Engineering an antibody Fv against sporulation initiation phosphotransferase F

The target is sporulation initiation phosphotransferase F from Nitrososphaeria.

Target sequence: MSSSSDKSIIIVDDEIELADLFKEFLKKEGFNAISFTDPIMALEYFRETSGKHSLIITDMRMPDINGIDLAKNIREINNEIKIFLMTAFDAKDLKDHENFKIARIDRIIQKPIRFPDLREMINDAWKK

Starting Fv, with the heavy chain (HC) and light chain (LC) each numbered sequentially: VH: EVQLVESGGGLVQPGGSLRLSCAASGFTFSRRNMNWVRQAPGKGLEWVGQIMSKDEGGTTHYAESVKGRFTISRDDSKNSLYLQMNSLKTEDTAVYYCARGPSSIYIISYWGQGTTVTVSS VL: DIVMTQTPLSLSVTPGQPASISCKSSQSSLDDGDNAYLNWVLQKPGQSPQRLIYEYSIRASGVPDRFSGSGSGTDFTLKISRVEAEDVGVYYCMQSGETYTFGQGTKLEIK

Computed backbone of the complex, before any changes:
């Protein structure tokens, strides 16, 4: 059985309803999950706990700091963590974003999101 | 708080038309998927259709029973959802609910109070 | 098209006793082995519908923990561990996606 750090996930989504739903889904699937509706709070939390988490799932569109810019800031702290970006935008348009290359997004998840697909993507990311 | 207020219901003859409105407040309307759900007198709930958020292309989906007769639209600048009903039939008689889902997942989380449409000769 | 079948259609329960409602889908529109888009909705007498359970088992905000959902594949269950007077109403399961389908409803009454 994997250690809790190998299945620890941070969710960042400014819609409280979705942040809670993703957190509860992931907990039911056996992950340790914590959610944030404020990307700045998530970043501060990550600075204190960067070695304890293996995946960040962030929404693209959020107030103050978008998901690509959040990912850039995460890479300044931890270059190894997996980062998934949830978006309604075409992946091609995201690649034109100024921080996209630095963000090194491991997976782009097109909305609307289906939880079976999310489960599969997470499991694939843990297959080294 | 989240509020959804439907209006525009009334009595209409078969073959007629009616336009329903839903005024939304307490949330960022443009980022939400919106739904119409109806309930015939003494019957269960029946989904009518949805319109996706602008970010998701604003696409619409309809139940087969209303396809081609009903059109869902939205005006994000007025925080308003609309249902245009044409070629109305007696079986369209129902309370019509405006309902909201989030932007990322197919669910319905908030419901309005409903407006009554009666299609009768 | 998908048909959602609820059983029983009516249920009369002594206060404090458990209740169980079944919902069966004619087919899975969510790909086999997943029940992520199954929801439960409650309509209390004289009121609009209200959210209850998302994704077959996740309680919506403000829903008491005496409500629980479970299931897999095409078979789903809503349970109330101890029925209270405020629980009366009609319970609907709903499968959602690009289109949505409700079950017929189960009316819960107090004996």
């Amino acid at each position: 059985m994997s250690s809790s750090s190998d299945k620890s996930i941070i969710i960042v989504d400014d819609e409280i309803e979705l942040a809670d739903l993703f957190k509860e889904f992931l907990k039911k699937e056996g992950f340790n999950a914590i959610s944030f509706t404020d990307p700045i709070m998530a970043l501060e939390y990550f600075r204190e706990t960067s070695g304890k988490h293996s995946l960040i799932i962030t929404d693209m569109r959020m107030p103050d700091i978008n998901g690509i810019d959040l990912a850039k800031n995460i890479r300044e702290i931890n270059n190894e963590i997996k980062i998934f970006l949830m978006t309604a935008f075409d992946a091609k348009d995201l690649k034109d974003h100024e921080n996209f290359k630095i963000a090194r997004i491991d997976r782009i998840i097109q909305k609307p999101i289906r939880f079976p697909d999310l489960r599969e993507m997470i499991n694939d990311a843990w297959k080294k | 708080e989240v509020q959804l207020v439907e209006s525009g219901g009334g009595l209409v003859q078969p073959g007629g038309s009616l336009r329903l409105s839903c005024a939304a407040s307490g949330f960022t309307f443009s980022r939400r998927n919106m739904n119409w759900v109806r309930q015939a007198p003494g019957k269960g709930l029946e989904w009518v259709g949805q319109i996706m958020s602008k970010d998701e292309g604003g696409t619409t989906h309809y139940a087969e029973s209303v396809k081609g007769r009903f059109t869902i639209s939205r005006d994000d600048s007025k925080n308003s959802l609309y249902l245009q009903m044409n070629s109305l039939k007696t079986e369209d008689t129902a309370v019509y609910y405006c309902a909201r889902g989030p932007s990322s997942i197919y669910i319905i989380s908030y419901w309005g109070q409903g407006t009554t449409v009666t299609v009768s000769s | 098209d998908i048909v959602m079948t609820q059983t029983p259609l009516s249920l009369s329960v002594t206060p404090g006793q458990p209740a169980s409602i079944s919902c069966k889908s004619s087919q899975s529109s969510l790909d086999d082995g997943d029940n992520a888009y199954l929801n439960w909705v409650l309509q209390k007498p004289g009121q609009s519908p209200q959210r209850l359970i998302y994704e077959y088992s996740i309680r919506a905000s403000g829903v008491p923990d005496r409500f629980s959902g479970s299931g897999s594949g095409t078979d789903f269950t809503l349970k109330i561990s101890r029925v209270e007077a405020e629980d009366v109403g009609v319970y609907y399961c709903m499968q959602s996606g690009e289109t949505y389908t409700f079950g017929q409803g189960t009316k819960l009454e107090i004996k």

All structures and outcomes here are computed predictions, not measurements, and real binding may differ.

Step 1 puts valine in place of HC Ile105, in CDR-H3, and the predicted effect is positive. Isoleucine lies against the target's Leu18, Leu21 and Phe115. Valine, one carbon smaller, keeps Leu18 and Phe115 but gives up Leu21. Nearby, HC Pro102 gains contact with target Glu17, while HC Ser104 loses target Leu18 and LC Ile58 loses target Glu24. The smaller side chain may let the loop settle differently in this design, though the contacts offer no clear explanation. The valine is carried forward.

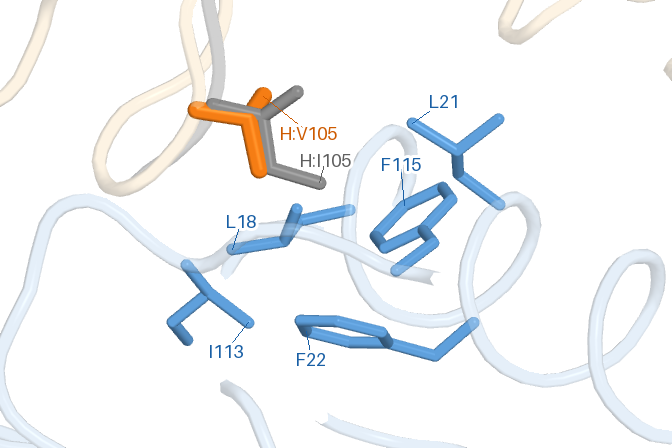
Valine in place of HC Ile105, with the old side chain gray, the new one orange and target Leu18, Leu21, Phe22, Ile113 and Phe115 blue. Only one of the repeated predictions is pictured each time, with dashes for its possible hydrogen bonds; only those that persist from model to model count as bonds in the text.

Step 2 puts phenylalanine in place of both HC Glu56 and HC Pro102, and tyrosine in place of LC Leu38. The result ranks better than the best design so far. In CDR-H3, proline meets only target Glu17, whereas the new ring spans Glu15, Glu17, Leu18 and Leu21. In CDR-H2, HC Phe56 keeps the glutamate's contact with target Lys111 and adds Ala88. LC position 38, in CDR-L1, has no lasting contact before or after. Burying more surface under the two phenylalanines is a plausible source of the gain, but no single edit can be credited. All three are kept.

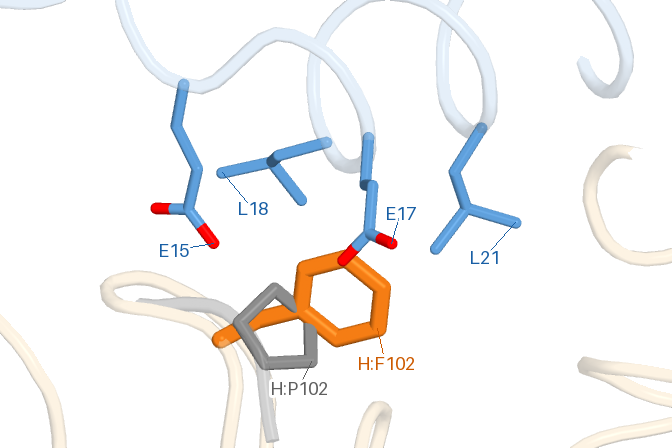
Phenylalanine in place of HC Pro102, with target Glu15, Glu17, Leu18 and Leu21.

Step 3 tries phenylalanine in place of HC Gly101, lysine in place of HC Phe102 and tryptophan in place of LC Tyr37. The combination is computed to be strongly unfavorable. The Fv can no longer be placed reliably on the target, so the new contacts are unknown. The edits remove the ring covering target Leu18 and Leu21, along with the CDR-L1 tyrosine that hydrogen bonds to the backbone of target Ile113. A bulky residue replacing glycine might also distort CDR-H3. None is retained.

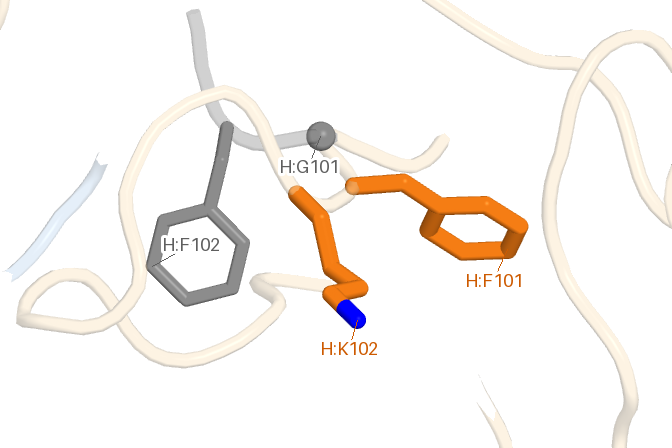
Lysine in place of HC Phe102 and phenylalanine in place of HC Gly101, with the old binder laid onto the new pose and no target residue near enough to draw.

Step 4 brings asparagine in place of HC Asp55, glycine in place of LC Asp34 and alanine in place of LC Tyr54, and the design ranks far worse. The CDR-H2 aspartate forms a salt bridge with target Arg61, which neutral asparagine only brushes. The framework tyrosine rests on target Leu21, a contact that alanine loses. LC position 34 stays at the fringe of target Arg114. The lost charge pair and lost packing could both contribute, and the edits are dropped.

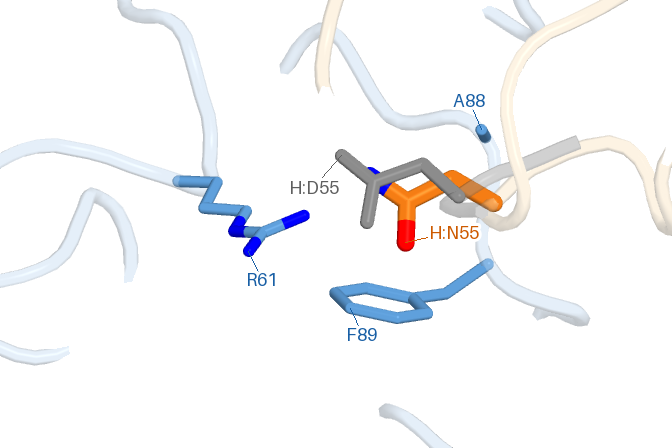
Asparagine in place of HC Asp55, with target Arg61, Ala88 and Phe89.

Step 5 puts tyrosine in place of both HC Lys54 and HC Ser103, and methionine in place of HC Tyr106. The predicted effect is strongly negative. The serine, in CDR-H3, makes hydrogen bonds to target Glu15, while tyrosine merely grazes Glu15, Asp59 and Lys111. Methionine preserves the packing against target Pro112, and HC position 54 loses only a marginal contact with target Arg61. The missing hydrogen bonds are thus the likeliest cause, and the best design so far stands.

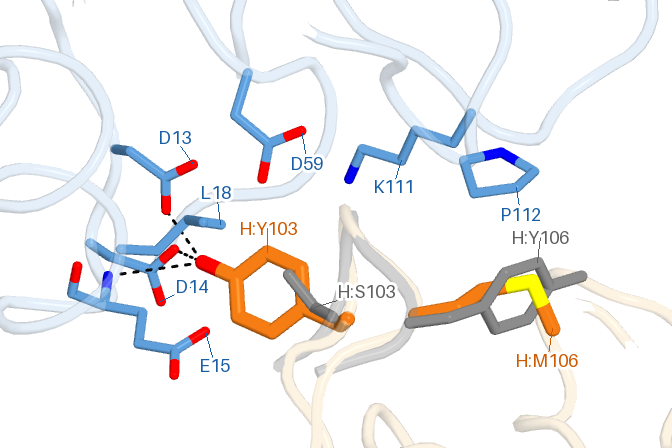
Tyrosine in place of HC Ser103 and methionine in place of HC Tyr106, with target Asp13, Asp14, Glu15, Leu18, Asp59, Lys111 and Pro112.

Step 6 combines lysine in place of HC Arg32, isoleucine in place of HC Val105 and phenylalanine in place of LC Tyr37. This variant ranks worse. In CDR-H1, lysine still lies against target Glu15 but lacks the arginine's salt bridge, despite having the same charge. Phenylalanine contacts target Arg114 and Phe115, but it has no hydroxyl, and the hydrogen bond to the Ile113 backbone disappears. Isoleucine meets the same residues as valine. Conservative edits can therefore break specific polar contacts, which probably explains the decline. These are set aside.

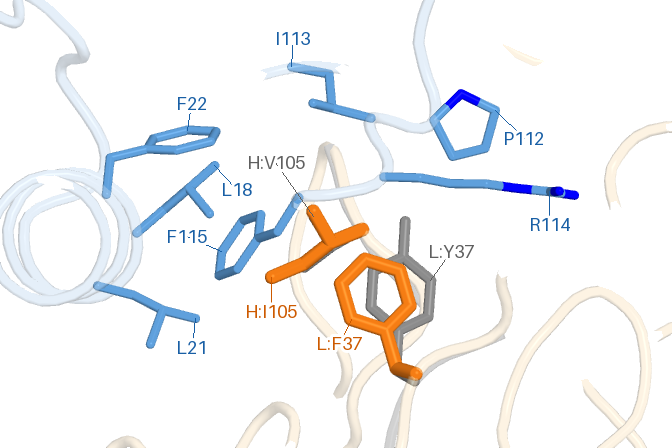
Isoleucine in place of HC Val105 and phenylalanine in place of LC Tyr37, with target Leu18, Leu21, Phe22, Pro112, Ile113, Arg114 and Phe115.

Step 7 edits CDR-H3 with tyrosine in place of HC Ser103, leucine in place of HC Ile107 and arginine in place of HC Ser109. Together they are computed to be highly unfavorable, and no dependable binding arrangement emerges. Beforehand, HC Ile107 and HC Ser109 only skim target Leu21 and Glu17, respectively, whereas HC Ser103 is hydrogen bonded to Glu15. A second large setback involving the same tyrosine suggests that this site needs a small polar residue, although the other edits may share the blame. All are discarded.

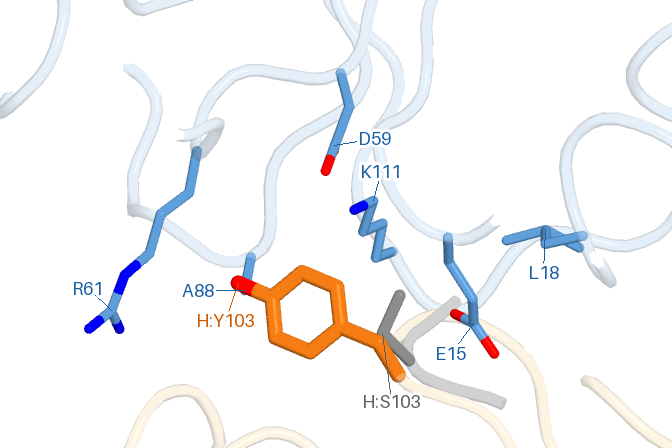
Tyrosine in place of HC Ser103, with target Glu15, Leu18, Asp59, Arg61, Ala88 and Lys111.

Step 8 pairs isoleucine in place of HC Val105 with tyrosine in place of LC Asn35, and the ranking is essentially unchanged. Like valine, isoleucine sits against target Leu18, Ile113 and Phe115. In CDR-L1, tyrosine keeps the contact with target Arg114 and trades Pro112 for Pro116. Unless the edits offset each other, either branched side chain now suits HC position 105, which points to the other two edits as the trouble in step 6. The best design so far stays as it is.

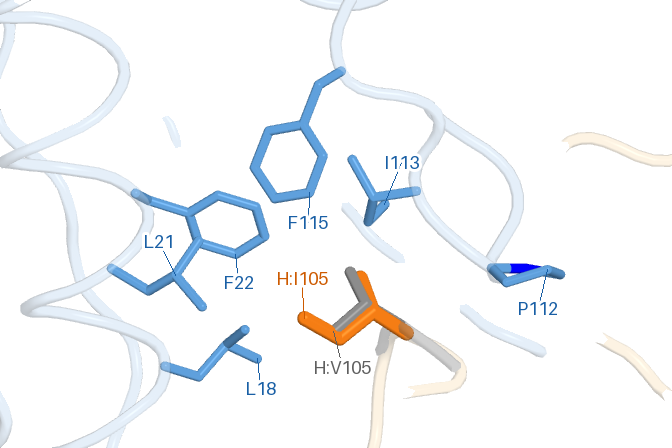
Isoleucine in place of HC Val105, with target Leu18, Leu21, Phe22, Pro112, Ile113 and Phe115.

Step 9 uses leucine in place of HC Phe102, alanine in place of HC Ser109 and phenylalanine in place of LC Tyr37. Here the predicted effect is negative. Leucine retains target Glu15 but leaves Glu17, Leu18 and Leu21, so hydrophobicity without the ring's breadth seems insufficient. Alanine loses a faint contact with target Glu17. LC Phe37 again lacks the hydrogen bond to target Ile113, and both it and HC Val105 come away from target Phe115. The edits are not kept.

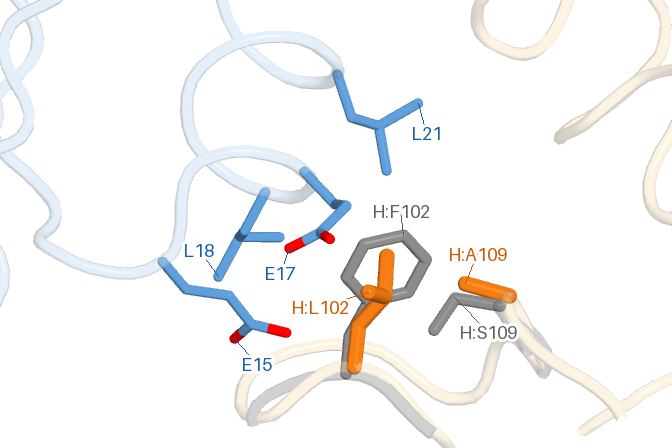
Leucine in place of HC Phe102 and alanine in place of HC Ser109, with target Glu15, Glu17, Leu18 and Leu21.

Step 10 puts asparagine in place of HC Ser53 and serine in place of HC Gly58, both in CDR-H2. The design ranks better. Neither position has a stable contact with the target before or after, so contacts do not explain the gain. The edits might influence the shape of the loop that carries HC Asp55 and HC Phe56. Both are carried forward.

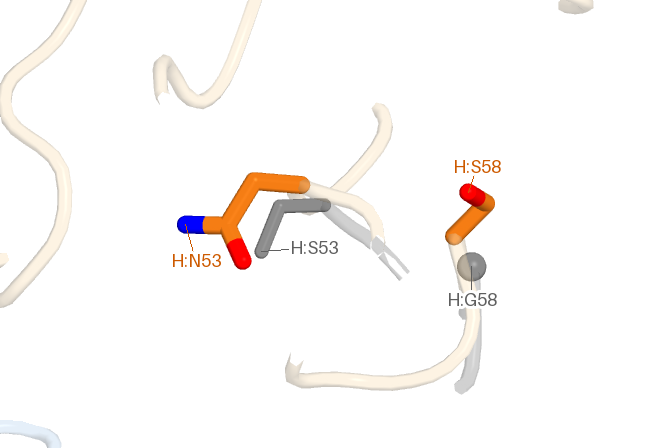
Asparagine in place of HC Ser53 and serine in place of HC Gly58, with no target residue near enough to draw.

Step 11 has one edit, serine in place of HC Tyr106, and it is computed to be unfavorable. The CDR-H3 tyrosine lies against target Pro112, which serine hardly reaches. Aromatic rings often pack well against proline, and this isolated edit suggests that a side chain large enough to cover it matters. The tyrosine stays.

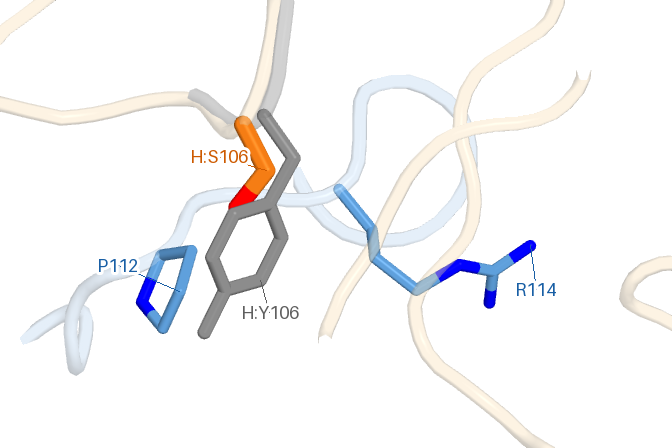
Serine in place of HC Tyr106, with target Pro112 and Arg114.

Step 12 introduces aspartate in place of HC Phe56 and alanine in place of HC Ser103. The pair ranks far worse than the best design so far. Phenylalanine covers target Ala88, Lys111 and Pro112, while aspartate makes only glancing contact with the first two and forms no salt bridge to the lysine. Alanine loses the hydrogen bonds to target Glu15, so small size alone does not preserve them. Either loss could account for the fall, and both edits are rejected.

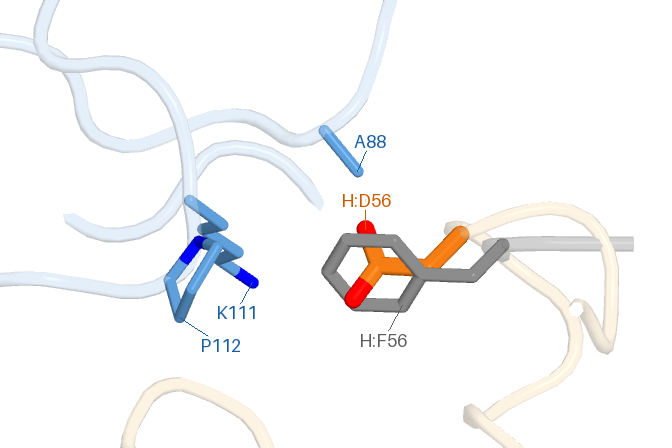
Aspartate in place of HC Phe56, with target Ala88, Lys111 and Pro112.

Step 13 puts methionine in place of LC Tyr100, in CDR-L3, and the predicted effect is about neutral. Neither residue engages the target consistently, which fits the lack of change. The tyrosine is retained.

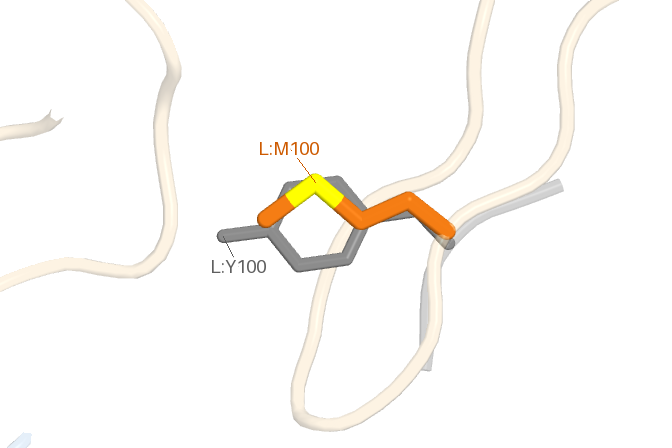
Methionine in place of LC Tyr100, with no target residue near enough to draw.

Step 14 tries glutamine in place of HC Phe56, glycine in place of HC Ser58 and proline in place of HC Tyr106. The outcome is computed to be strongly unfavorable. Glutamine only skirts target Ala88, Lys111 and Pro112, and proline scarcely meets Pro112, so that residue loses both aromatic partners. Glycine undoes part of step 10 and, like the serine, makes no lasting contact. Lost packing is a likely cause, perhaps alongside altered loop shapes. The edits are left out.

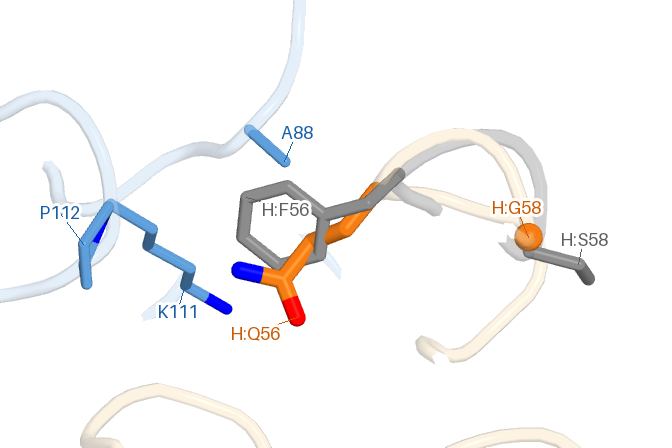
Glutamine in place of HC Phe56 and glycine in place of HC Ser58, with target Ala88, Lys111 and Pro112.

The best design overall is the one from step 10. It carries HC Asn53, Phe56, Ser58, Phe102 and Val105, together with LC Tyr38. It ranks far better than the starting Fv, and its interface is predicted with confidence.

Final sequence: VH: EVQLVESGGGLVQPGGSLRLSCAASGFTFSRRNMNWVRQAPGKGLEWVGQIMNKDFGSTTHYAESVKGRFTISRDDSKNSLYLQMNSLKTEDTAVYYCARGFSSVYIISYWGQGTTVTVSS VL: DIVMTQTPLSLSVTPGQPASISCKSSQSSLDDGDNAYYNWVLQKPGQSPQRLIYEYSIRASGVPDRFSGSGSGTDFTLKISRVEAEDVGVYYCMQSGETYTFGQGTKLEIK

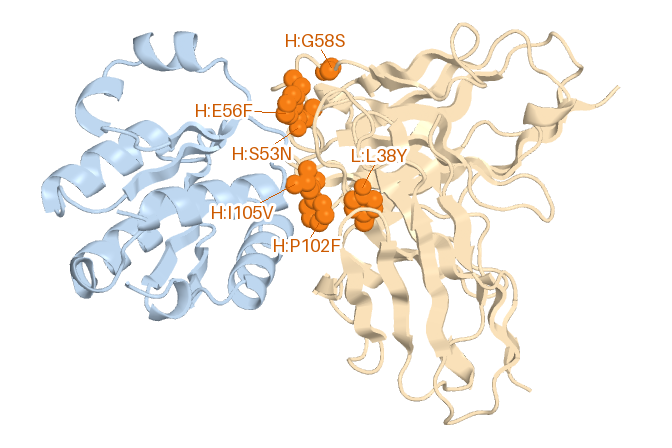
The whole final complex, with the target pale blue, the binder pale orange and the side chains that differ from the start as orange spheres.

The predictions favor a binder that covers this target's nonpolar surface with well-sized side chains. That means a broad ring at HC 102 over target Leu18 and Leu21, and valine, or possibly isoleucine, at HC 105 against target Leu18, Ile113 and Phe115. Aromatic residues at HC 56 and HC 106 cover the region around target Pro112, while LC Tyr54 and LC Ile58 add packing around target Leu21.

The favored designs also keep precise polar partners. HC Arg31 pairs with target Asp14 and Asp59, HC Arg32 with target Glu15, HC Arg100 and LC Arg51 with target Glu17, and HC Asp55 with target Arg61. HC Ser103 hydrogen bonds to target Glu15, and HC Ser104 and LC Tyr37 to the backbone of target Ile113. Although most of the evidence comes from combined edits, the predictions argue against trading the interface rings for small or polar residues, replacing HC Ser103, removing the hydroxyl of LC Tyr37, or disturbing the salt bridges of HC Arg32 and HC Asp55, even with similar side chains.